Client: The target is a UPF0033 domain-containing protein from unclassified Pelagibacteraceae.

Target sequence: MKKKEIKHLDTKGYECPIPVLKTKKYIKNLEKNSIIHIESDDKLSEYDFKNFCNENNYNLLSVNKINNIIHIKIKI

Starting nanobody sequence: QLQLVESGGGLVQAGGSMRLSCAASGTTLDNYSGWHRQAPGKQRELVAKIFLGNIYYDDSVKGRFTISRDNTKNTVYLQMNSLKVEDTAVYYCAALDSDDDEEHYWGQGTQVTVSS

Predicted starting complex, target first:
């Protein structure tokens, strides 16, 4: 049984809608049920990623704000 | 090639209304449509957007501005009501380049001037 690896994507320095679009491209080559940790410093990322997960039926696992960086985990 | 053409700006009295239009060619507005503005001496700020089927408004314009899109004309609109002097700015339409969108494309901008 293979362990699922958490994938990391850094989108700091990009404004809406770019962090979500980079994530969408990154996801294209990932297996279903993969877990992705996204970093963003765009103020709207929590809003955008909630909408992104709802639109695609992805599971939004967590959103944490640490030192003005938003850490988002998604299960696809 | 992508082109964005804004129109509808001009001079208006405070309390008045104005409608901006942005016609797109070379791309669609389906994925993302946005209006930004830049007042003199300030950084460009997001005013309103349509993204992932959802509409967002900056707090400074909620209840006064309405963004809408006509996909048959590939055009996004910004209806601005109850205009204030602080709404004076150059307004920019924003879209993304087509398939590998990592940068915003901007129109030339249209000046909106609200006088007291």
């Amino acid at each position: 049984m293979k362990k699922k690896e958490i994938k990391h994507l850094d989108t700091k320095g990009y404004e809406c809608p770019i962090p979500v679009l980079k994530t969408k491209k990154y996801i294209k080559n990932l297996e279903k049920n993969s877990i992705i940790h996204i970093e963003s410093d765009d103020k709207l990322s929590e809003y955008d990623f909630k909408n992104f997960c709802n639109e695609n039926n992805y599971n939004l696992l967590s959103v944490n704000k640490i030192n003005n960086i938003i850490h988002i985990k998604i299960k696809i | 090639q992508l082109q964005l053409v804004e129109s509808g700006g001009g001079l208006v009295q405070a309390g008045g209304s104005m409608r901006l239009s942005c016609a797109a060619s070379g791309t669609t507005l389906d994925n993302y449509s946005g209006w930004h503005r830049q007042a003199p001496g300030k950084q460009r700020e997001l005013v309103a957007k349509i993204f992932l089927g959802n509409i967002y408004y900056d707090d400074s314009v909620k209840g006064r501005f309405t963004i809408s899109r006509d996909n048959t004309k590939n055009t996004v609109y910004l209806q601005m009501n109850s205009l204030k002097v602080e709404d004076t700015a150059v307004y920019y339409c924003a879209a993304l380049d087509s398939d590998d969108d990592e940068e915003h494309y901007w129109g030339q901008g249209t000046q909106v001037t609200v006088s007291s």

Consultant: All the structures and binding changes discussed here are computed predictions, not measurements.

Client: Numbering each chain sequentially, the first step is Tyr56Ile in the binder's CDR2. What happens?

Consultant: It ranks worse than the start. Tyr56 rests against target Leu44, whereas the isoleucine variant has no reliable pose. Being hydrophobic may not be enough here.

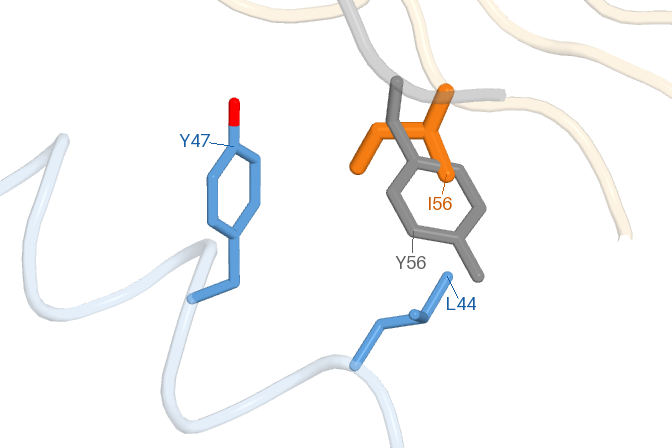
Tyr56Ile, with the old side chain in gray, the new one in orange, and target Leu44 and Tyr47 in blue. Dashes in these pictures mark polar contacts in a single prediction; only those that persist from model to model count as bonds in the text.

Client: What about Glu102Asp in CDR3?

Consultant: The ranking is about the same. Glu102 lies against target Lys22 and forms salt bridges with it and Lys25. The shorter aspartate keeps only the bridge to Lys22, which apparently suffices.

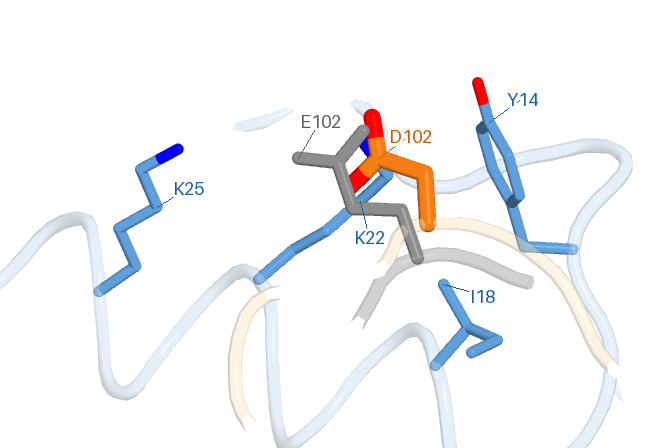
Glu102Asp beside target Tyr14, Ile18, Lys22 and Lys25.

Client: And reversing the neighboring charge with Asp101Lys?

Consultant: Predicted affinity hardly changes. Asp101 only grazes target Ile18 and Leu21, and lysine finds no lasting contact, so charge seems to matter little here.

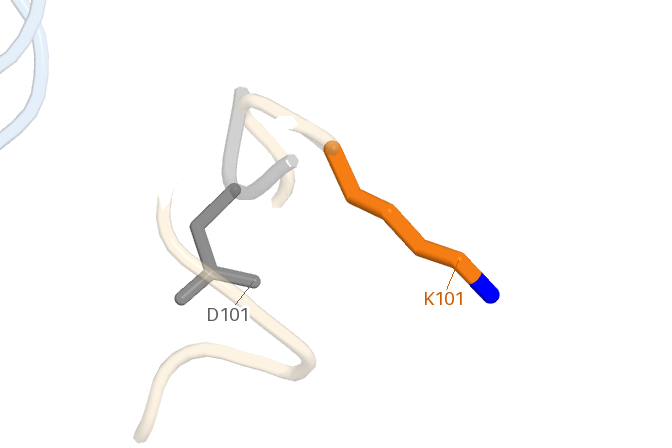
Asp101Lys, with the old binder overlaid on the new pose and no target residue near enough to draw.

Client: How does Phe51Val in CDR2 fare?

Consultant: It ranks about level with the start. The ring touches target Pro17, Val20, Leu21 and Asp48, while valine reaches only Pro17. Binder Asn31 and Leu52 now meet target Leu21, and Leu52 also meets Lys24, which may compensate. However, Leu52 leaves target Asn51, and binder His104 leaves Pro17.

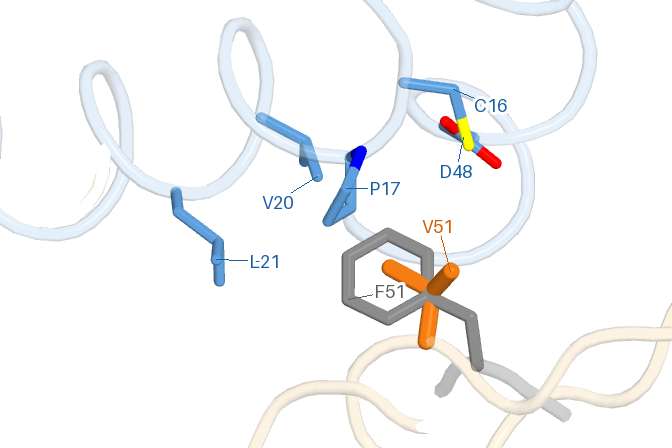
Phe51Val among target Cys16, Pro17, Val20, Leu21 and Asp48.

Client: What does Asp101Tyr do?

Consultant: The calculation has no clear preference. Tyrosine turns a glancing contact with target Leu21 into proper packing, and binder Leu96 gains target Ile18, but binder His104 loses target Pro17.

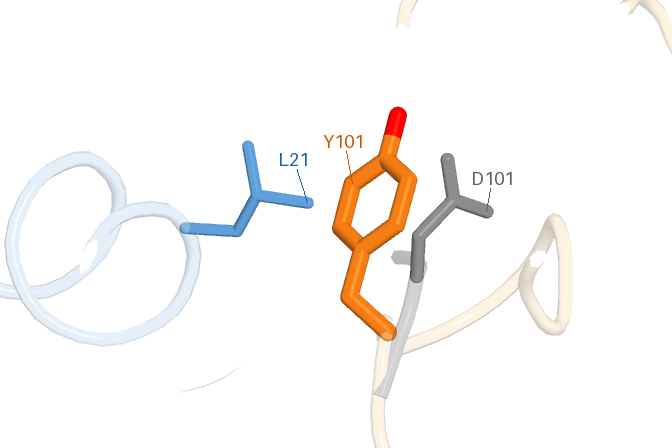
Asp101Tyr beside target Leu21.

Client: And tyrosine one position along, Glu102Tyr?

Consultant: Expected affinity stays about the same. The salt bridges to target Lys22 and Lys25 disappear, and the ring lies against Ile18 and Lys22, perhaps trading charge attraction for nonpolar contact. Binder Leu52 and His104 also lose touch with target Asn51 and Pro17, respectively.

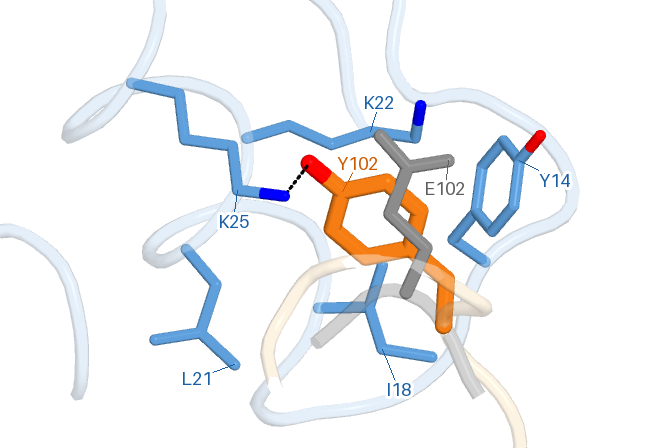
Glu102Tyr with target Tyr14, Ile18, Leu21, Lys22 and Lys25.

Client: What about a larger ring, Asp101Trp?

Consultant: The rank is essentially unchanged. Tryptophan settles against target Leu21, which aspartate only brushes. As with tyrosine, extra packing from this position seems to earn little.

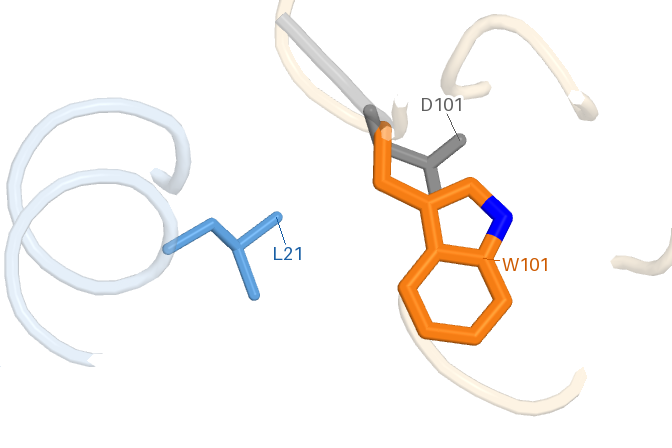
Asp101Trp beside target Leu21.

Client: How does His104Phe in CDR3 compare?

Consultant: The modelled interaction is about as strong as before. Phenylalanine cannot make histidine's hydrogen bond to the target Cys16 backbone, but it sits against Cys16 and keeps Pro17. Binder Leu52 gains target Val20 and Asp48, and binder Asp100 forms a salt bridge with target Lys28. These contacts may offset the lost bond.

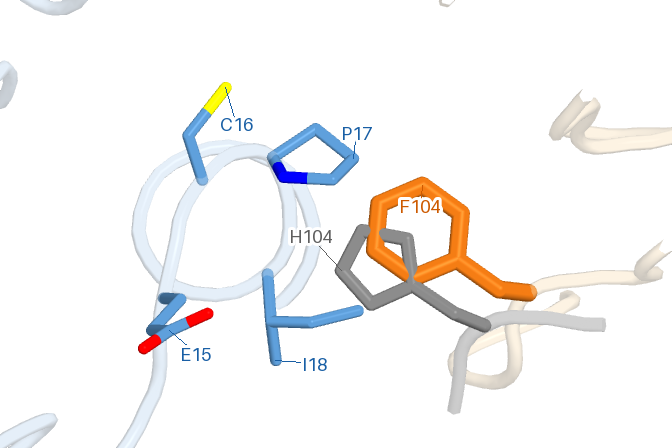
His104Phe with target Glu15, Cys16, Pro17 and Ile18.

Client: What happens with Tyr56Glu?

Consultant: This is expected to be a weaker binder, so the start remains the best design so far. The ring that meets target Leu44 is gone, and no dependable pose emerges. A carboxylate is plausibly a poor partner for that nonpolar side chain.

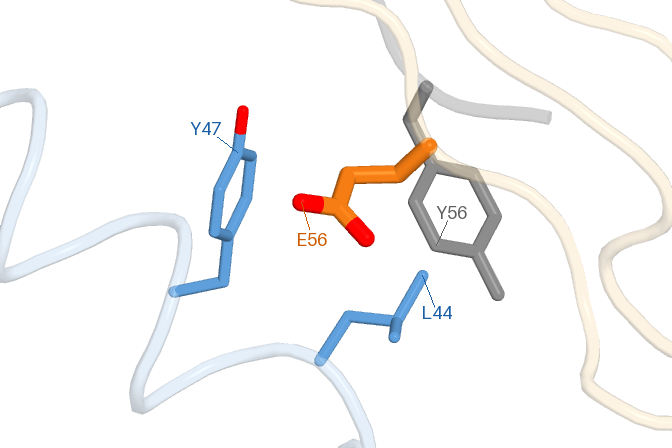
Tyr56Glu near target Leu44 and Tyr47.

Client: And Leu52Asp in CDR2?

Consultant: It is expected to enhance affinity and is carried forward. Leucine lies against target Asn51 and Phe52, whereas aspartate forms a salt bridge with Lys24 on a target helix. Binder Lys49 gains contact with target Leu44, and binder Asn54 hydrogen-bonds to target Glu55.

These gains seem to outweigh the costs: Asp52 sits near the like charge of Glu55, and binder Phe51 and His104 lose target Asp48 and Pro17, respectively.

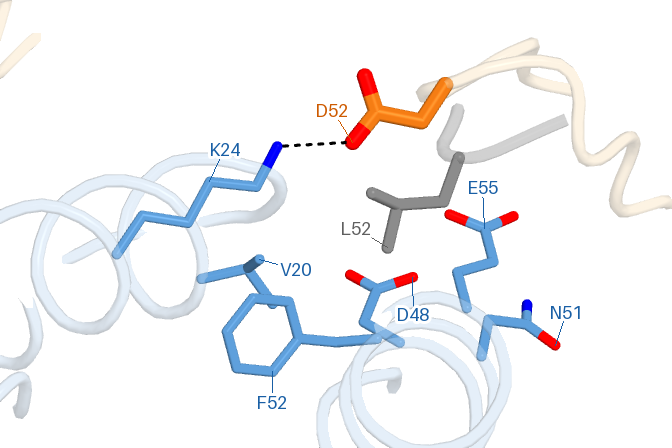
Leu52Asp with target Lys24, Asn51, Phe52 and Glu55 among the surrounding residues.

Client: With Asp52 in place, what does Tyr56Gly do?

Consultant: It ranks far worse. In the best design so far, Tyr56 contacts both Leu44 and Tyr47 of the target. Glycine removes the side chain and may loosen the loop, though the pose is too uncertain to show what follows.

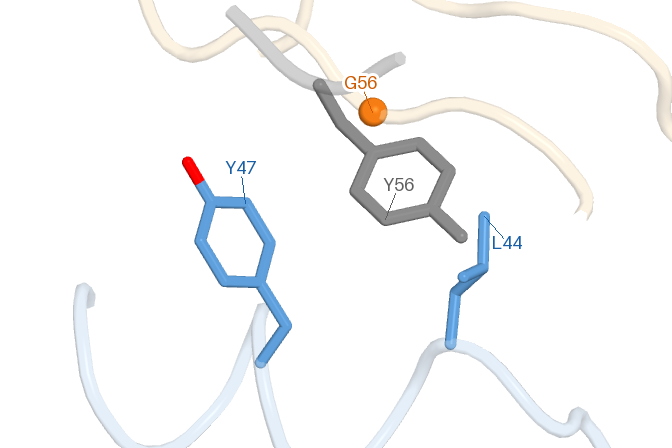
Tyr56Gly near target Leu44 and Tyr47.

Client: What about Tyr32Leu in CDR1?

Consultant: The calculation strongly disfavors it. Tyr32 rests on target Pro17, and the leucine variant cannot be placed reliably. Aromatic faces often pair well with proline rings, which a branched side chain may not reproduce.

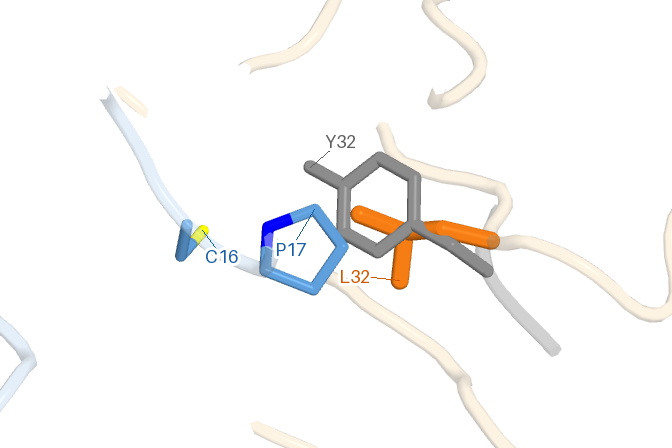
Tyr32Leu overlaid on the earlier design's pose, beside target Cys16 and Pro17.

Client: How does Glu102Val fare?

Consultant: The modelled interaction gets weaker. In the Asp52 design, Glu102 lies against target Tyr14 and Lys22, with a hydrogen bond to the former and a salt bridge to the latter. Valine can make neither bond and merely brushes target Ile18 and Lys22, which probably explains the loss.

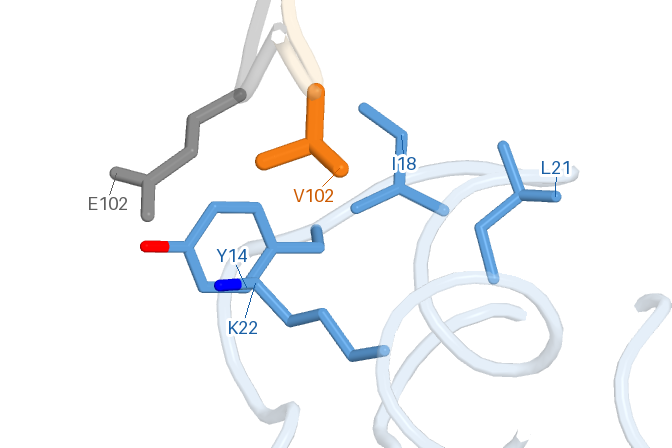
Glu102Val with target Tyr14, Ile18, Leu21 and Lys22.

Client: And Asp100Glu in CDR3?

Consultant: That mutation is expected to reduce affinity. Asp100 forms a salt bridge with target Lys25, while glutamate scarcely contacts it. Binder Asn54 also loses its hydrogen bond to target Glu55, although binder Asp52 is no longer close to that charge. Side-chain length appears to matter even when the charge is kept.

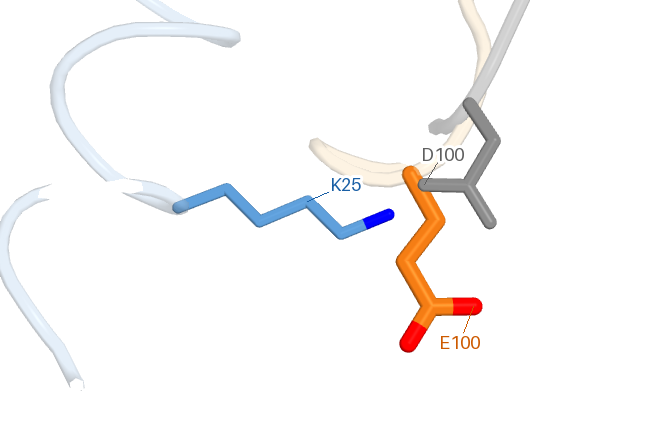
Asp100Glu beside target Lys25.

Client: What does Asp101Ser do?

Consultant: It is favored by the calculation and joins Asp52 in the best design so far. Aspartate and serine both just skim target Ile18, so the contacts do not explain the gain. Removing the acid is not a sure explanation either, since lysine, tyrosine and tryptophan make little difference in the starting design.

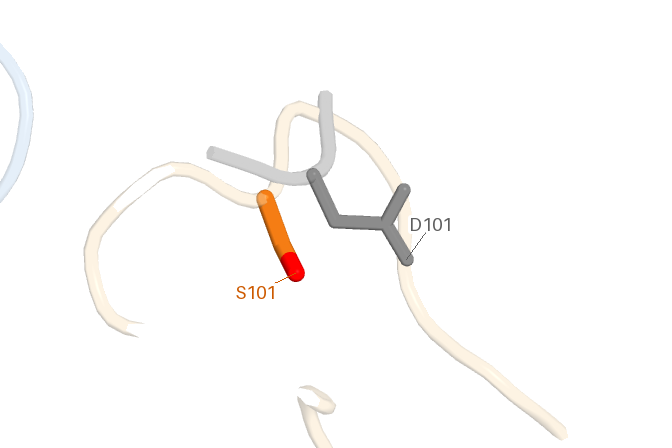
Asp101Ser, with no target residue near enough to draw.

Client: The next step is Leu29Ile in CDR1. How does it compare?

Consultant: It ranks better and is also kept. Leucine has no stable target contact, and isoleucine only grazes target Leu21. Meanwhile, binder Tyr32 loses target Cys16 and binder Asp99 loses target Leu21. These changes offer no clear reason for the improvement.

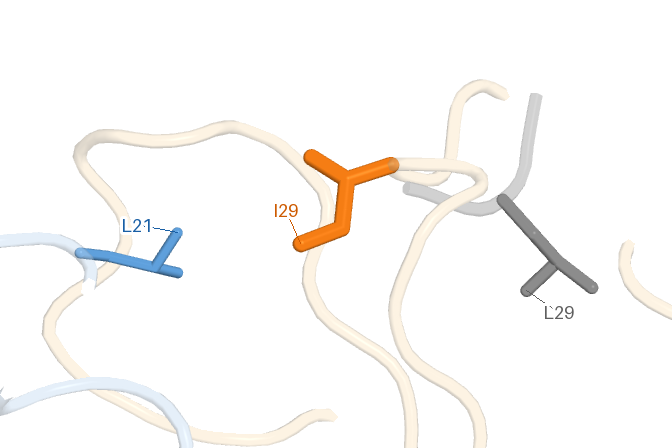
Leu29Ile near target Leu21, with the old binder overlaid on the new pose.

Client: What about His104Asp?

Consultant: It is expected to be a much weaker binder. Histidine contacts target Glu15 and Ile18 and hydrogen-bonds to the Cys16 backbone, while aspartate touches only Pro17. The surroundings shift too: binder Tyr32 and Phe51 gain target Cys16, binder Leu96 trades target Ile18 for Leu21, and binder Leu46 and Phe51 lose target Leu44 and Leu21, respectively.

Since phenylalanine is tolerated in the starting design, losing the ring or putting an acid near target Glu15 may matter more than losing the hydrogen bond.

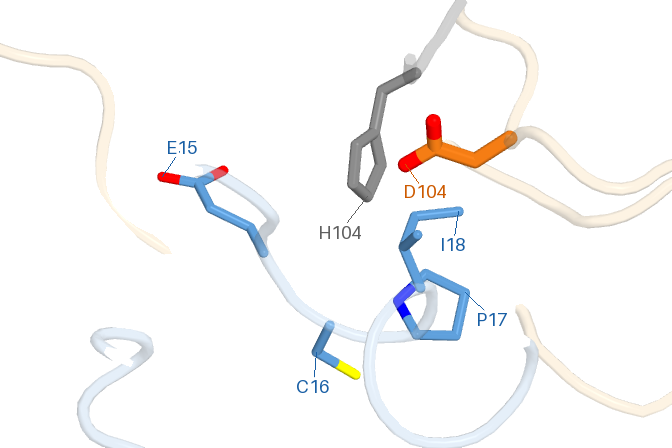
His104Asp with target Glu15, Cys16, Pro17 and Ile18.

Client: And Glu102Tyr, this time with Ile29, Asp52 and Ser101 in the binder?

Consultant: Here the calculation disfavors it, so glutamate stays. Tyrosine again lies against target Ile18 and Lys22, but the glutamate it replaces now touches and hydrogen-bonds to target Tyr14 as well as pairing with Lys22. A mutation that is neutral in the starting design seems to cost more once the old residue is better engaged.

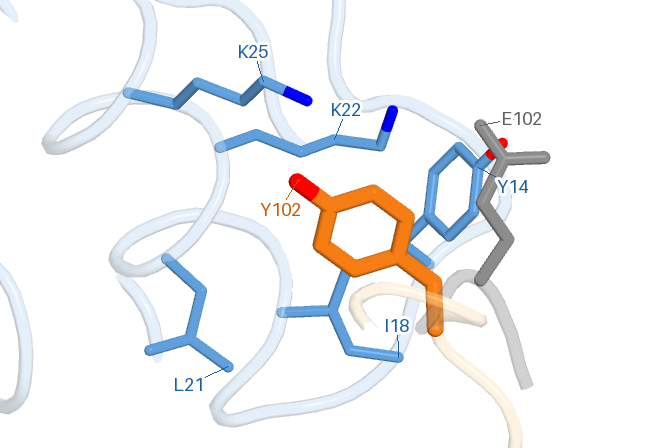
Glu102Tyr with target Tyr14, Ile18, Leu21, Lys22 and Lys25.

Client: Which design is best overall?

Consultant: The one carrying Leu29Ile, Leu52Asp and Asp101Ser. It ranks far better than the start, and its interface is predicted with confidence.

Final sequence: QLQLVESGGGLVQAGGSMRLSCAASGTTIDNYSGWHRQAPGKQRELVAKIFDGNIYYDDSVKGRFTISRDNTKNTVYLQMNSLKVEDTAVYYCAALDSDDSEEHYWGQGTQVTVSS

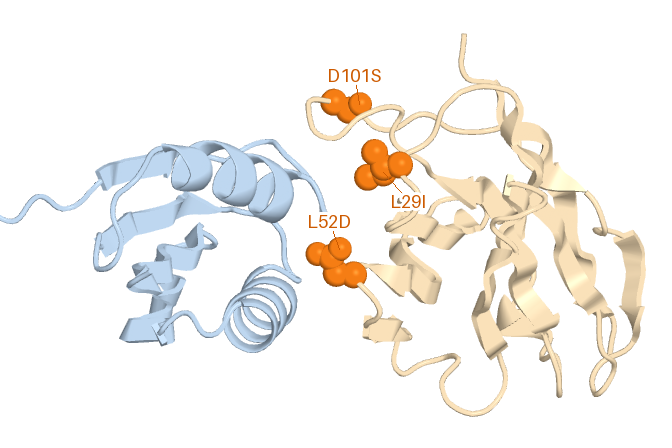
The whole final complex, with the target in pale blue, the binder in pale orange, and binder Ile29, Asp52 and Ser101 as orange spheres.

Client: So what does this target want from a binder?

Consultant: The predictions favor rings against its nonpolar loop residues: binder Tyr32 on target Pro17, and binder Tyr56 on target Leu44 and the nearby helical Tyr47. Binder position 104 also seems to want a ring beside target Cys16, either histidine or, at least in the starting design, phenylalanine.

They also favor acids facing the target's helical lysines, with binder Asp52, Asp100 and Glu102 pairing with Lys24, Lys25 and Lys22, respectively. At the binder's edge, Ile29 and Ser101 are preferred for unclear reasons.

Binder Phe51 and Leu96 cover the patch around target Pro17, although valine is tolerated at 51 in the starting design. Binder Lys49 pairs with target Asp48, and binder Ile55 makes a backbone hydrogen bond to target Tyr47, but no step tests either.

The predictions argue against isoleucine, glutamate or glycine at binder position 56, leucine at 32, aspartate at 104 and a longer acid at 100. They also disfavor valine or tyrosine at 102 once its glutamate engages target Tyr14.